# Side-chain chemistry at an antibody interface with Acidilobus lipoate–protein ligase

A protein surface that mixes charged and nonpolar groups poses a problem of compensation. Covering its hydrocarbon is favourable, but each polar group stripped of water needs a new partner. The site considered here, on lipoate–protein ligase from Acidilobus, is such a surface, with acidic, basic and small aliphatic residues spread over helices and adjoining loops.

The target sequence, which may be one domain of the enzyme, is: MGTCEVKARKGLIRVSSEVVGGVIARVSITGDFMVIPEDKVFELEESLVNTRFDRGEVSGVVRRVLQGSSLVGCSEEDFVDAIMCSGEGDAA

The starting binder is an antibody Fv: VH: QVQLQESGAGLVKPSETLSLTCGVAGGSIGGNFWSWIRQPPGKGLEWIGEIYNRNLINYNPSLKSRVTISVDTSKSQFSLKLSSVTAADTAVYYCARLEVSDESSIGFAYWGQGTLVTVSS VL: DIQMTQSPSILSASVGDRVTITCRASQSLKGKLAWYQQKPGKAPTLVIYDAGKRQSGVPSRFSGTESGTEFTLTISSLQPDDFATYYCQQYYDVAFTFGQGTKLEIK

Modelled complex:
Amino acid sequence: MGTCEVKARKGLIRVSSEVVGGVIARVSITGDFMVIPEDKVFELEESLVNTRFDRGEVSGVVRRVLQGSSLVGCSEEDFVDAIMCSGEGDAA
Amino acid sequence: QVQLQESGAGLVKPSETLSLTCGVAGGSIGGNFWSWIRQPPGKGLEWIGEIYNRNLINYNPSLKSRVTISVDTSKSQFSLKLSSVTAADTAVYYCARLEVSDESSIGFAYWGQGTLVTVSS
Amino acid sequence: DIQMTQSPSILSASVGDRVTITCRASQSLKGKLAWYQQKPGKAPTLVIYDAGKRQSGVPSRFSGTESGTEFTLTISSLQPDDFATYYCQQYYDVAFTFGQGTKLEIK
């Protein structure tokens, strides 16, 4: 299990993840950031479980889940960066 | 190179469950967004829903109460069940792959050939 | 749901004509709109994405624009292969919706 923080333009994104057999087994997204509606971040955590630990696939999930939401002072790429960083040490 | 093929019964009785399977060849079923889209004869397209890795599932709100989409990775297939069908569910049913990339392109670039399902007694 | 309204429903035109098909959204889409071409008995094929970008392999005579909630598909010089039904599709929201279609037929 790894933890990574990414400093967004306004705020901080903290991700803790566990990668098992090249797949995200668990993930937690916390920090000081603004996504509207806020429930989308919980949906993102759920949707990342069983996603391959691959930047392309993680990016696709992030984009699809956050589609139509407002990101204030942060970007989809900030979330992707934090997720990928959190799992790098344990990737198979 | 990716090929999609719908299969299932072409005739379904009213109040029963429509059940279709999409076979995926030439690519991995994991890591991709799979959709069902239908088209009543002579009419337009309606998105039914999608699935990714069993846990990201989105349904058309107008159909949500009757739709189940699932994936079987061991068979490289994904499936549609639509319960309590009526004549209004008569349509050509397509399976399709949604392309979603980190460069922002979203669209259905890969489609099956479609299969007609008729709801009739 | 985001409603998509196409006009006209049927468009009659001749080879060489410039034609324009319109799609109006019930709200702003921020450019998240695609255009598809469908020939009888075939699945749709993607022509335009992001309101104005051509899919790979699509001829340069196809173009798209966005102005507010109005989107257009233009074919600058109609070819025989272009007679088909055209659909717009929004992907701004998670729940995708299509326009009802515009049939482009030979005059």

Binder residues are marked HC for the heavy chain or LC for the light chain, and unmarked residues belong to the target. Numbering is sequential along each chain and follows no antibody convention. All structures and binding outcomes are computed predictions, not measurements. Each design is made from, and compared with, the best one so far, called the baseline.

## CDR-H2

Bearing the HC Tyr52→Thr change, the binder is predicted to bind less strongly than the starting Fv. A large aromatic side chain gives way to a short, branched alcohol. Neither molecule can be placed reliably on the target, so contacts cannot explain the difference. The starting Fv remains the baseline.

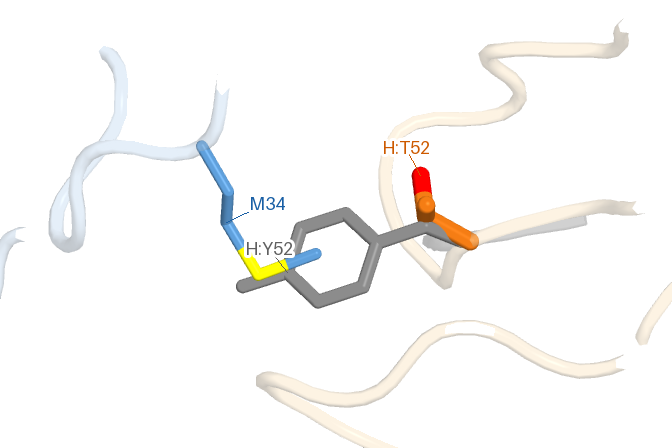
HC Tyr52→Thr near target Met34, with the earlier binder laid onto the new pose; the old side chain is gray, the new one orange and the target blue. Here and below, any dashes link polar atoms that lie close in one sampled model; the text follows the consensus of the predictions, so the two can differ.

HC Leu56→Val probably leaves the binder holding the target less tightly, according to the model. Valine keeps the hydrophobic character but shortens its reach. The pose is again too uncertain to interpret, and leucine stays.

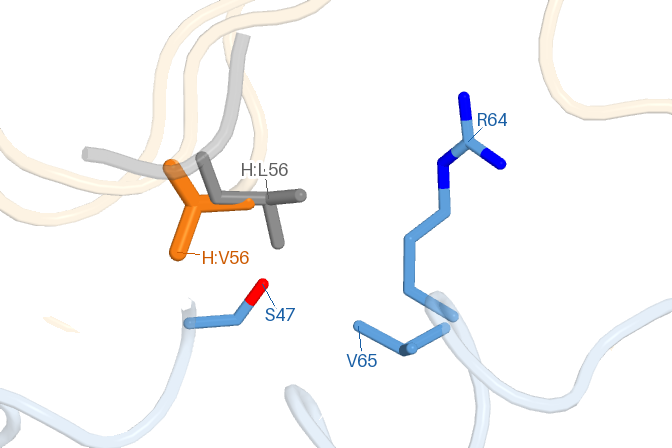
HC Leu56→Val with target Ser47, Arg64 and Val65.

## The CDR3 loops and CDR-H1

The design combining HC Ser105→Ile with LC Tyr91→Ser looks, in prediction, like a better binder than the baseline. It adopts a well-defined pose, in which HC Ile105 in CDR-H3 lies against Arg63, Arg64 and Gln67, while the backbone of LC Ser91 in CDR-L3 hydrogen-bonds to Gln67. Arginine and glutamine have hydrocarbon stems beneath their polar tips, which plausibly suit isoleucine, and the smaller LC side chain may let its loop approach. The contributions cannot be separated, and both changes enter the baseline.

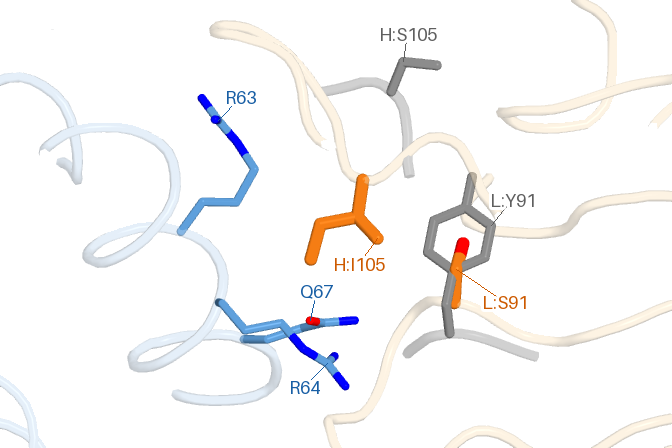
HC Ser105→Ile and LC Tyr91→Ser with target Arg63, Arg64 and Gln67.

Once HC Gly31→Lys is introduced in CDR-H1, the predicted interaction weakens greatly. The glycine only grazes Glu57. Although lysine could in principle pair with that acid, the design has no dependable pose. The loop may need glycine's small size or backbone freedom, and glycine is kept.

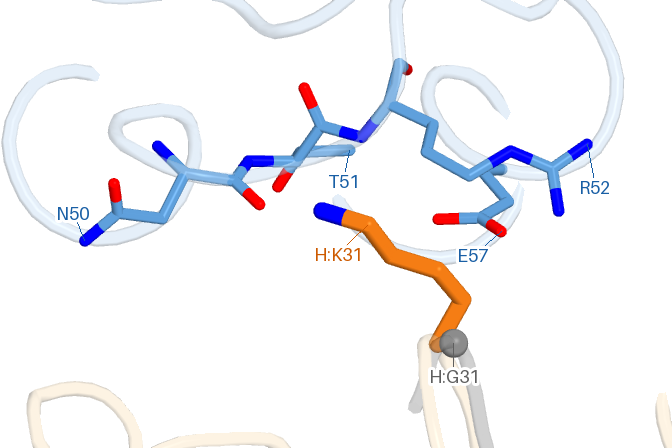
HC Gly31→Lys laid onto the baseline pose, with target Asn50, Thr51, Arg52 and Glu57.

## The surface around Arg64

With HC Asn58→Phe and HC Ile105→Val, the binder is expected to bind more strongly. In CDR-H2, HC Asn58 scarcely reaches Glu43 and Arg64, whereas phenylalanine rests on Arg64 and Val65. HC Val105 keeps the packing on Arg63 and Gln67 but gives up Arg64. Elsewhere, HC Leu56 gains Val61, while hydrogen bonds are lost between HC Asn55 and the Val49 backbone and between the LC Asp93 backbone and Gln67. An aromatic face over arginine and valine may outweigh these losses, although neither change is tested alone. Both are carried forward.

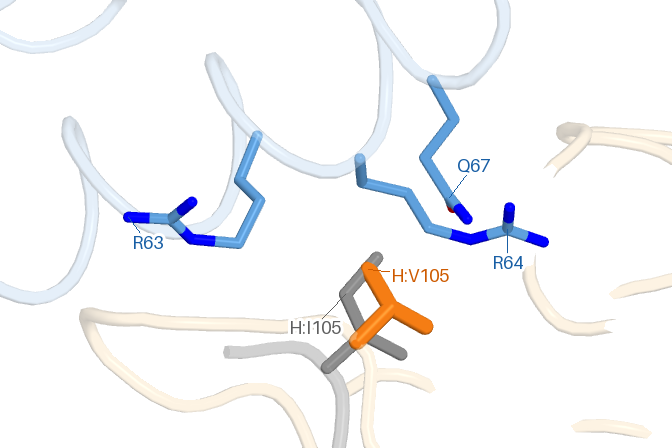
HC Ile105→Val with target Arg63, Arg64 and Gln67.

Together, HC Glu103→Gly and LC Phe96→Tyr are predicted to leave the binder attached far less tightly. In the baseline, the HC Glu103 backbone hydrogen-bonds to Arg63 and LC Phe96 packs against Arg64; the new design has no reliable placement. Glycine may loosen CDR-H3, or the added hydroxyl in CDR-L3 may fit poorly beside Arg64. Neither change is retained.

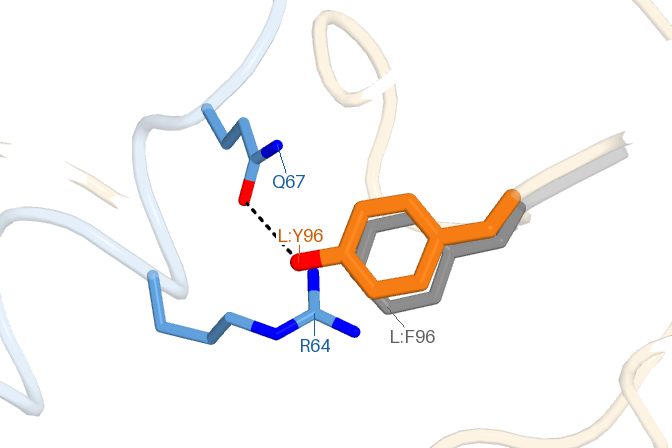
LC Phe96→Tyr with target Arg64 and Gln67.

The design with HC Phe58→Asn and LC Phe96→Gly is modelled as a much worse binder than the baseline. Both rings leave Arg64: the asparagine merely brushes Glu43, and the glycine makes no persistent contact. The pose shifts, and HC Leu56 loses Val61. This suggests that enclosing Arg64 matters, without showing which ring matters more. Both phenylalanines stay.

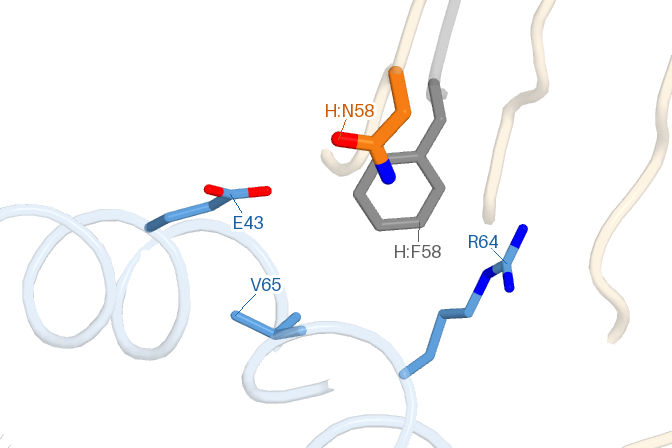
HC Phe58→Asn with target Glu43, Arg64 and Val65.

When HC Phe58→Arg and LC Tyr92→Gln are introduced, the computed interaction weakens sharply. Beforehand, HC Phe58 covers Arg64 and Val65, while LC Tyr92 in CDR-L3 lies on Gly68 and shares a backbone-to-backbone hydrogen bond with it. Afterwards, no pose can be trusted. Repulsion between the new arginine and Arg64 is one possible cause, and loss of the flat ring against Gly68 is another. The baseline stands.

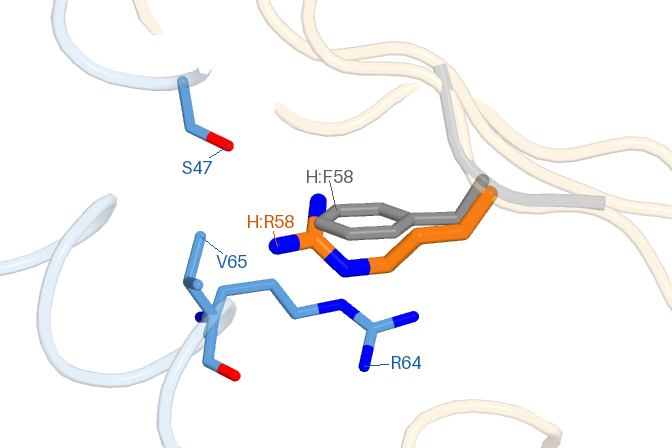
HC Phe58→Arg laid onto the baseline pose, with target Ser47, Arg64 and Val65.

## CDR-H3 and CDR-L3 along the helix

Bearing HC Ser101→Gln, the binder is predicted to bind far less strongly. The serine's backbone hydrogen-bonds to Arg63, whereas glutamine has no lasting target contact. The neighbouring HC Asp102 backbone also releases Arg63, although the LC Tyr92 backbone gains a bond to Gln67. Serine may support the CDR-H3 shape that presents main-chain groups to the arginine, so a side chain can matter without making the bond itself. It is retained.

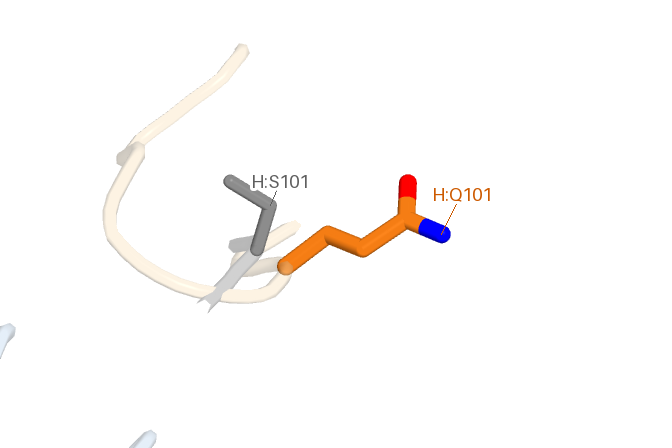
HC Ser101→Gln, with no target residue near enough to be drawn.

LC Asp93→Ser with LC Val94→Glu probably leaves the modelled complex less tightly bound. LC Asp93 only skims Arg64, Gln67 and Gly68, and serine is similarly peripheral. LC Glu94 preserves valine's backbone bond to Arg64 and forms a salt bridge with Lys40, but it also approaches the like charge of Glu43, which may cancel the benefit.

The other chain adjusts as well: HC Leu56 moves from Val61 to Val65, HC Phe58 loses Val65, HC Val100 meets Gly60, and HC Asn55 bonds to the Glu46 backbone. No single cause can be assigned, and both changes are dropped.

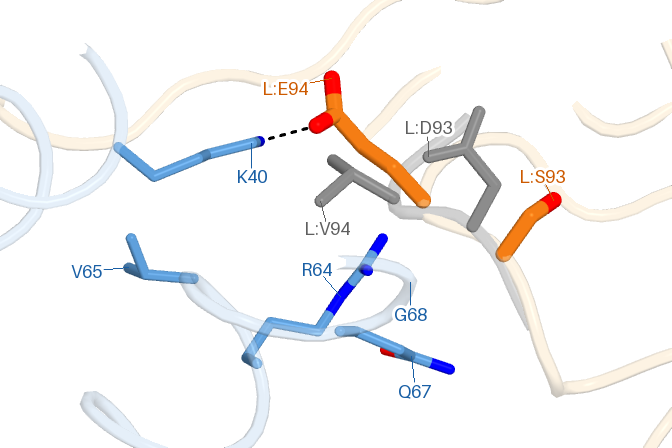
LC Val94→Glu and LC Asp93→Ser with target Lys40, Arg64, Val65, Gln67 and Gly68.

The HC Ser104→Lys design looks like a far worse binder than the baseline in the prediction. Both side chains make only marginal contact with Arg63, and HC Asn55 even regains its bond to the Val49 backbone. The contacts do not explain the decline, although added positive charge near an arginine may contribute. Serine stays.

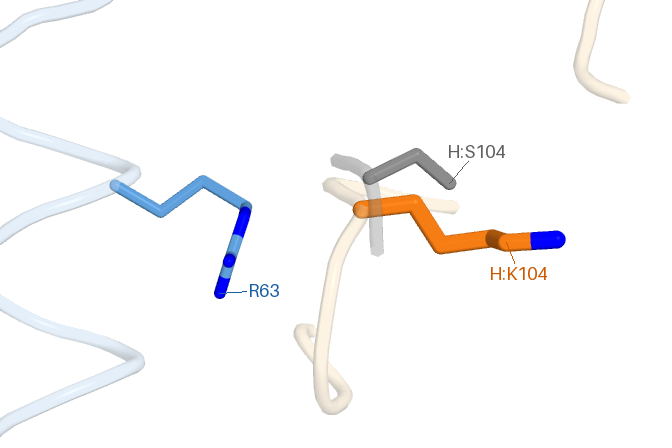
HC Ser104→Lys with target Arg63.

## The flanking target loops

Once HC Asn55→Tyr is introduced in CDR-H2, the predicted interaction weakens. Asparagine hardly meets Asn50, whereas tyrosine packs against it. Covering a polar loop residue may cost more in desolvation than the packing returns, and the change is not kept.

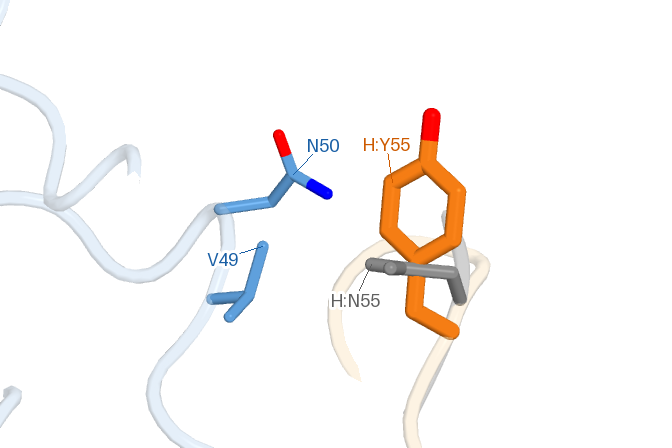
HC Asn55→Tyr with target Val49 and Asn50.

Carrying HC Phe58→Ile and HC Val105→Gln, the binder is expected to bind much less strongly. Isoleucine keeps Arg64 but not Val65, and glutamine trades valine's packing on Arg63 and Gln67 for glancing contact with Arg64 and Gln67. HC Leu98 also leaves Arg64. New packing of HC Leu56 on Arg64 and Val65, and a restored bond from the LC Asp93 backbone to Gln67, apparently cannot offset the poorer nonpolar fit. Neither change is adopted.

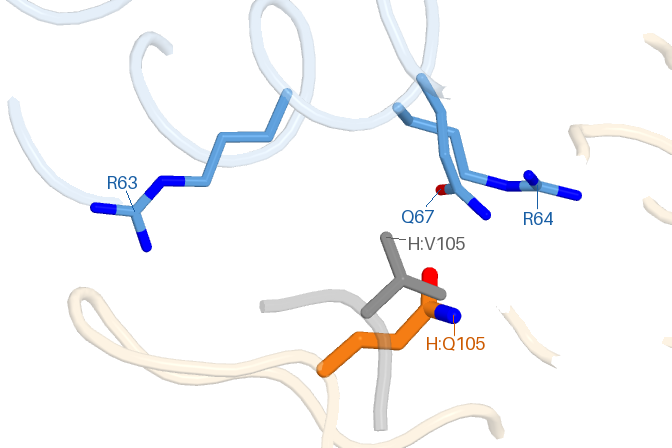
HC Val105→Gln with target Arg63, Arg64 and Gln67.

LC Tyr92→Pro with LC Val94→Leu is computed to leave the binder holding far less tightly. The original residues use their backbones to bond with Gly68 and Arg64, respectively, and the altered Fv finds no settled pose. Proline lacks an amide hydrogen and restricts the main chain, so it may disrupt this arrangement, but leucine's extra bulk could also interfere. The baseline is unchanged.

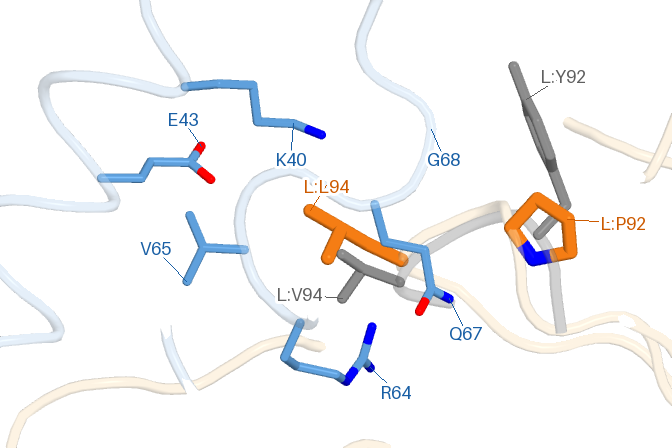
LC Val94→Leu and LC Tyr92→Pro with target Lys40, Glu43, Arg64, Val65, Gln67 and Gly68.

## The HC loops across the helical face

The design pairing HC Gly30→Glu with HC Leu98→Ile is predicted to be a much worse binder than the baseline. HC position 30, in CDR-H1, makes no consistent contact in either form. In CDR-H3, HC Leu98 packs against Arg64, whereas its isomer no longer engages the target. The position of the branch may therefore matter, though an indirect effect of replacing glycine cannot be excluded. Both changes are set aside.

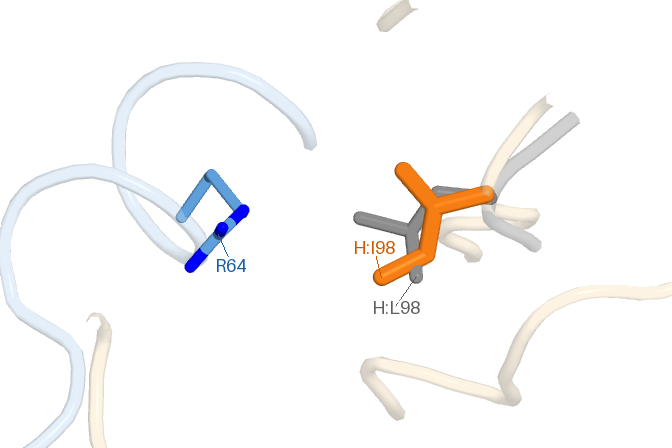
HC Leu98→Ile with target Arg64.

With HC Val105→Leu in place, the modelled interaction weakens. Leucine retains the packing on Gln67 but loses Arg63, and HC Leu56 moves from Val61 to Val65. Hydrogen bonds return between HC Asn55 and the Val49 backbone and between the LC Asp93 backbone and Gln67. Since valine and isoleucine both reach Arg63 from here, branching at the β-carbon may give the better fit. Valine is kept.

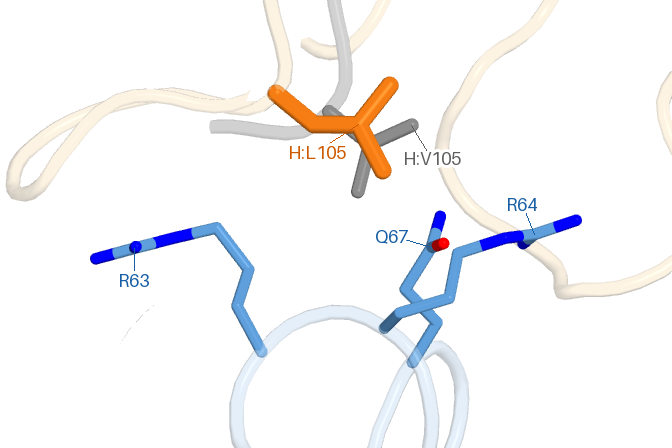
HC Val105→Leu with target Arg63, Arg64 and Gln67.

Bearing HC Tyr52→Lys, the binder is predicted to bind far more strongly. The CDR-H2 tyrosine hydrogen-bonds to Glu57 and rests on Val61. Lysine packs against both and forms a salt bridge with Glu57, while HC Asn55 gains packing on Val49. Its methylene chain plausibly replaces the ring's nonpolar surface as its ammonium group complements the acid; threonine offers neither that reach nor that charge. The change joins the baseline.

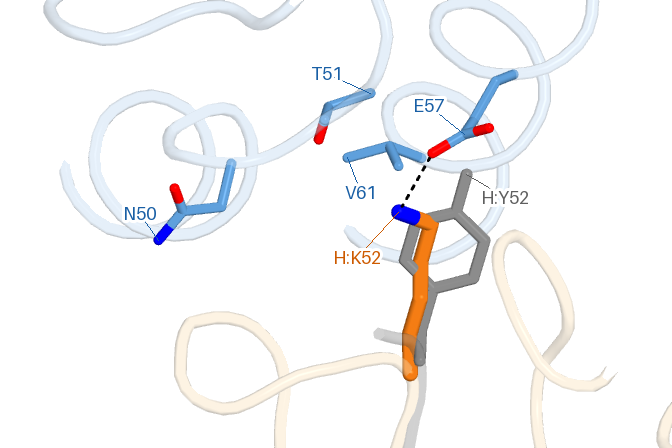
HC Tyr52→Lys with target Asn50, Thr51, Glu57 and Val61.

## The assembled interface

The best design overall carries HC Tyr52→Lys, HC Asn58→Phe, HC Ser105→Val and LC Tyr91→Ser. It has a confidently modelled interface and far stronger predicted binding than the starting Fv.

Its sequence is: VH: QVQLQESGAGLVKPSETLSLTCGVAGGSIGGNFWSWIRQPPGKGLEWIGEIKNRNLIFYNPSLKSRVTISVDTSKSQFSLKLSSVTAADTAVYYCARLEVSDESVIGFAYWGQGTLVTVSS VL: DIQMTQSPSILSASVGDRVTITCRASQSLKGKLAWYQQKPGKAPTLVIYDAGKRQSGVPSRFSGTESGTEFTLTISSLQPDDFATYYCQQSYDVAFTFGQGTKLEIK

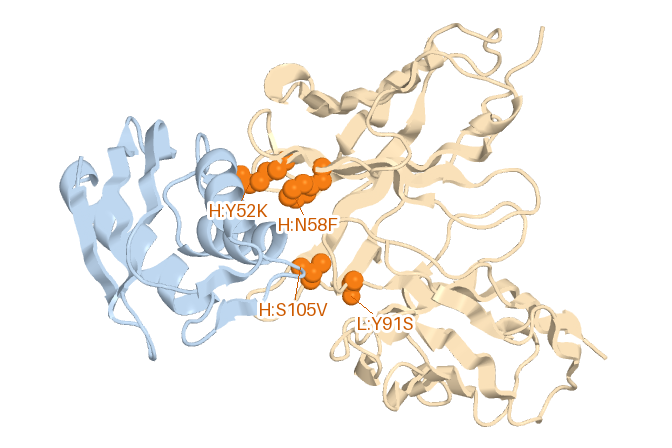
The whole final complex, with the target pale blue, the binder pale orange and side chains that differ from the start as orange spheres.

The predictions favour a binder that addresses both the stem and the tip of the target's charged residues. Arg64 is central, enclosed by the aromatic HC Phe33, HC Phe58 and LC Phe96 and the aliphatic HC Leu98, and paired with HC Glu50. Glu57 favours a long, positive side chain at HC position 52, and the surface of Arg63 and Gln67 a compact, β-branched hydrophobic one at HC position 105. HC Leu56 and HC Val100 extend the packing over Val61 and Gly60.

Backbone hydrogen bonds complete the fit, running from HC Ser101 and HC Asp102 to Arg63, and from LC Ser91, LC Tyr92 and LC Val94 to Gln67, Gly68 and Arg64, respectively. The predictions favour preserving these loops and keeping small residues at HC positions 31, 101 and 104. They disfavour lysine at HC position 31 or 104, tyrosine at HC position 55 and leucine at HC position 105. On the less direct evidence of paired changes, they also disfavour removing the rings around Arg64, placing proline opposite Gly68, or gaining a salt bridge at the price of a like charge beside Glu43.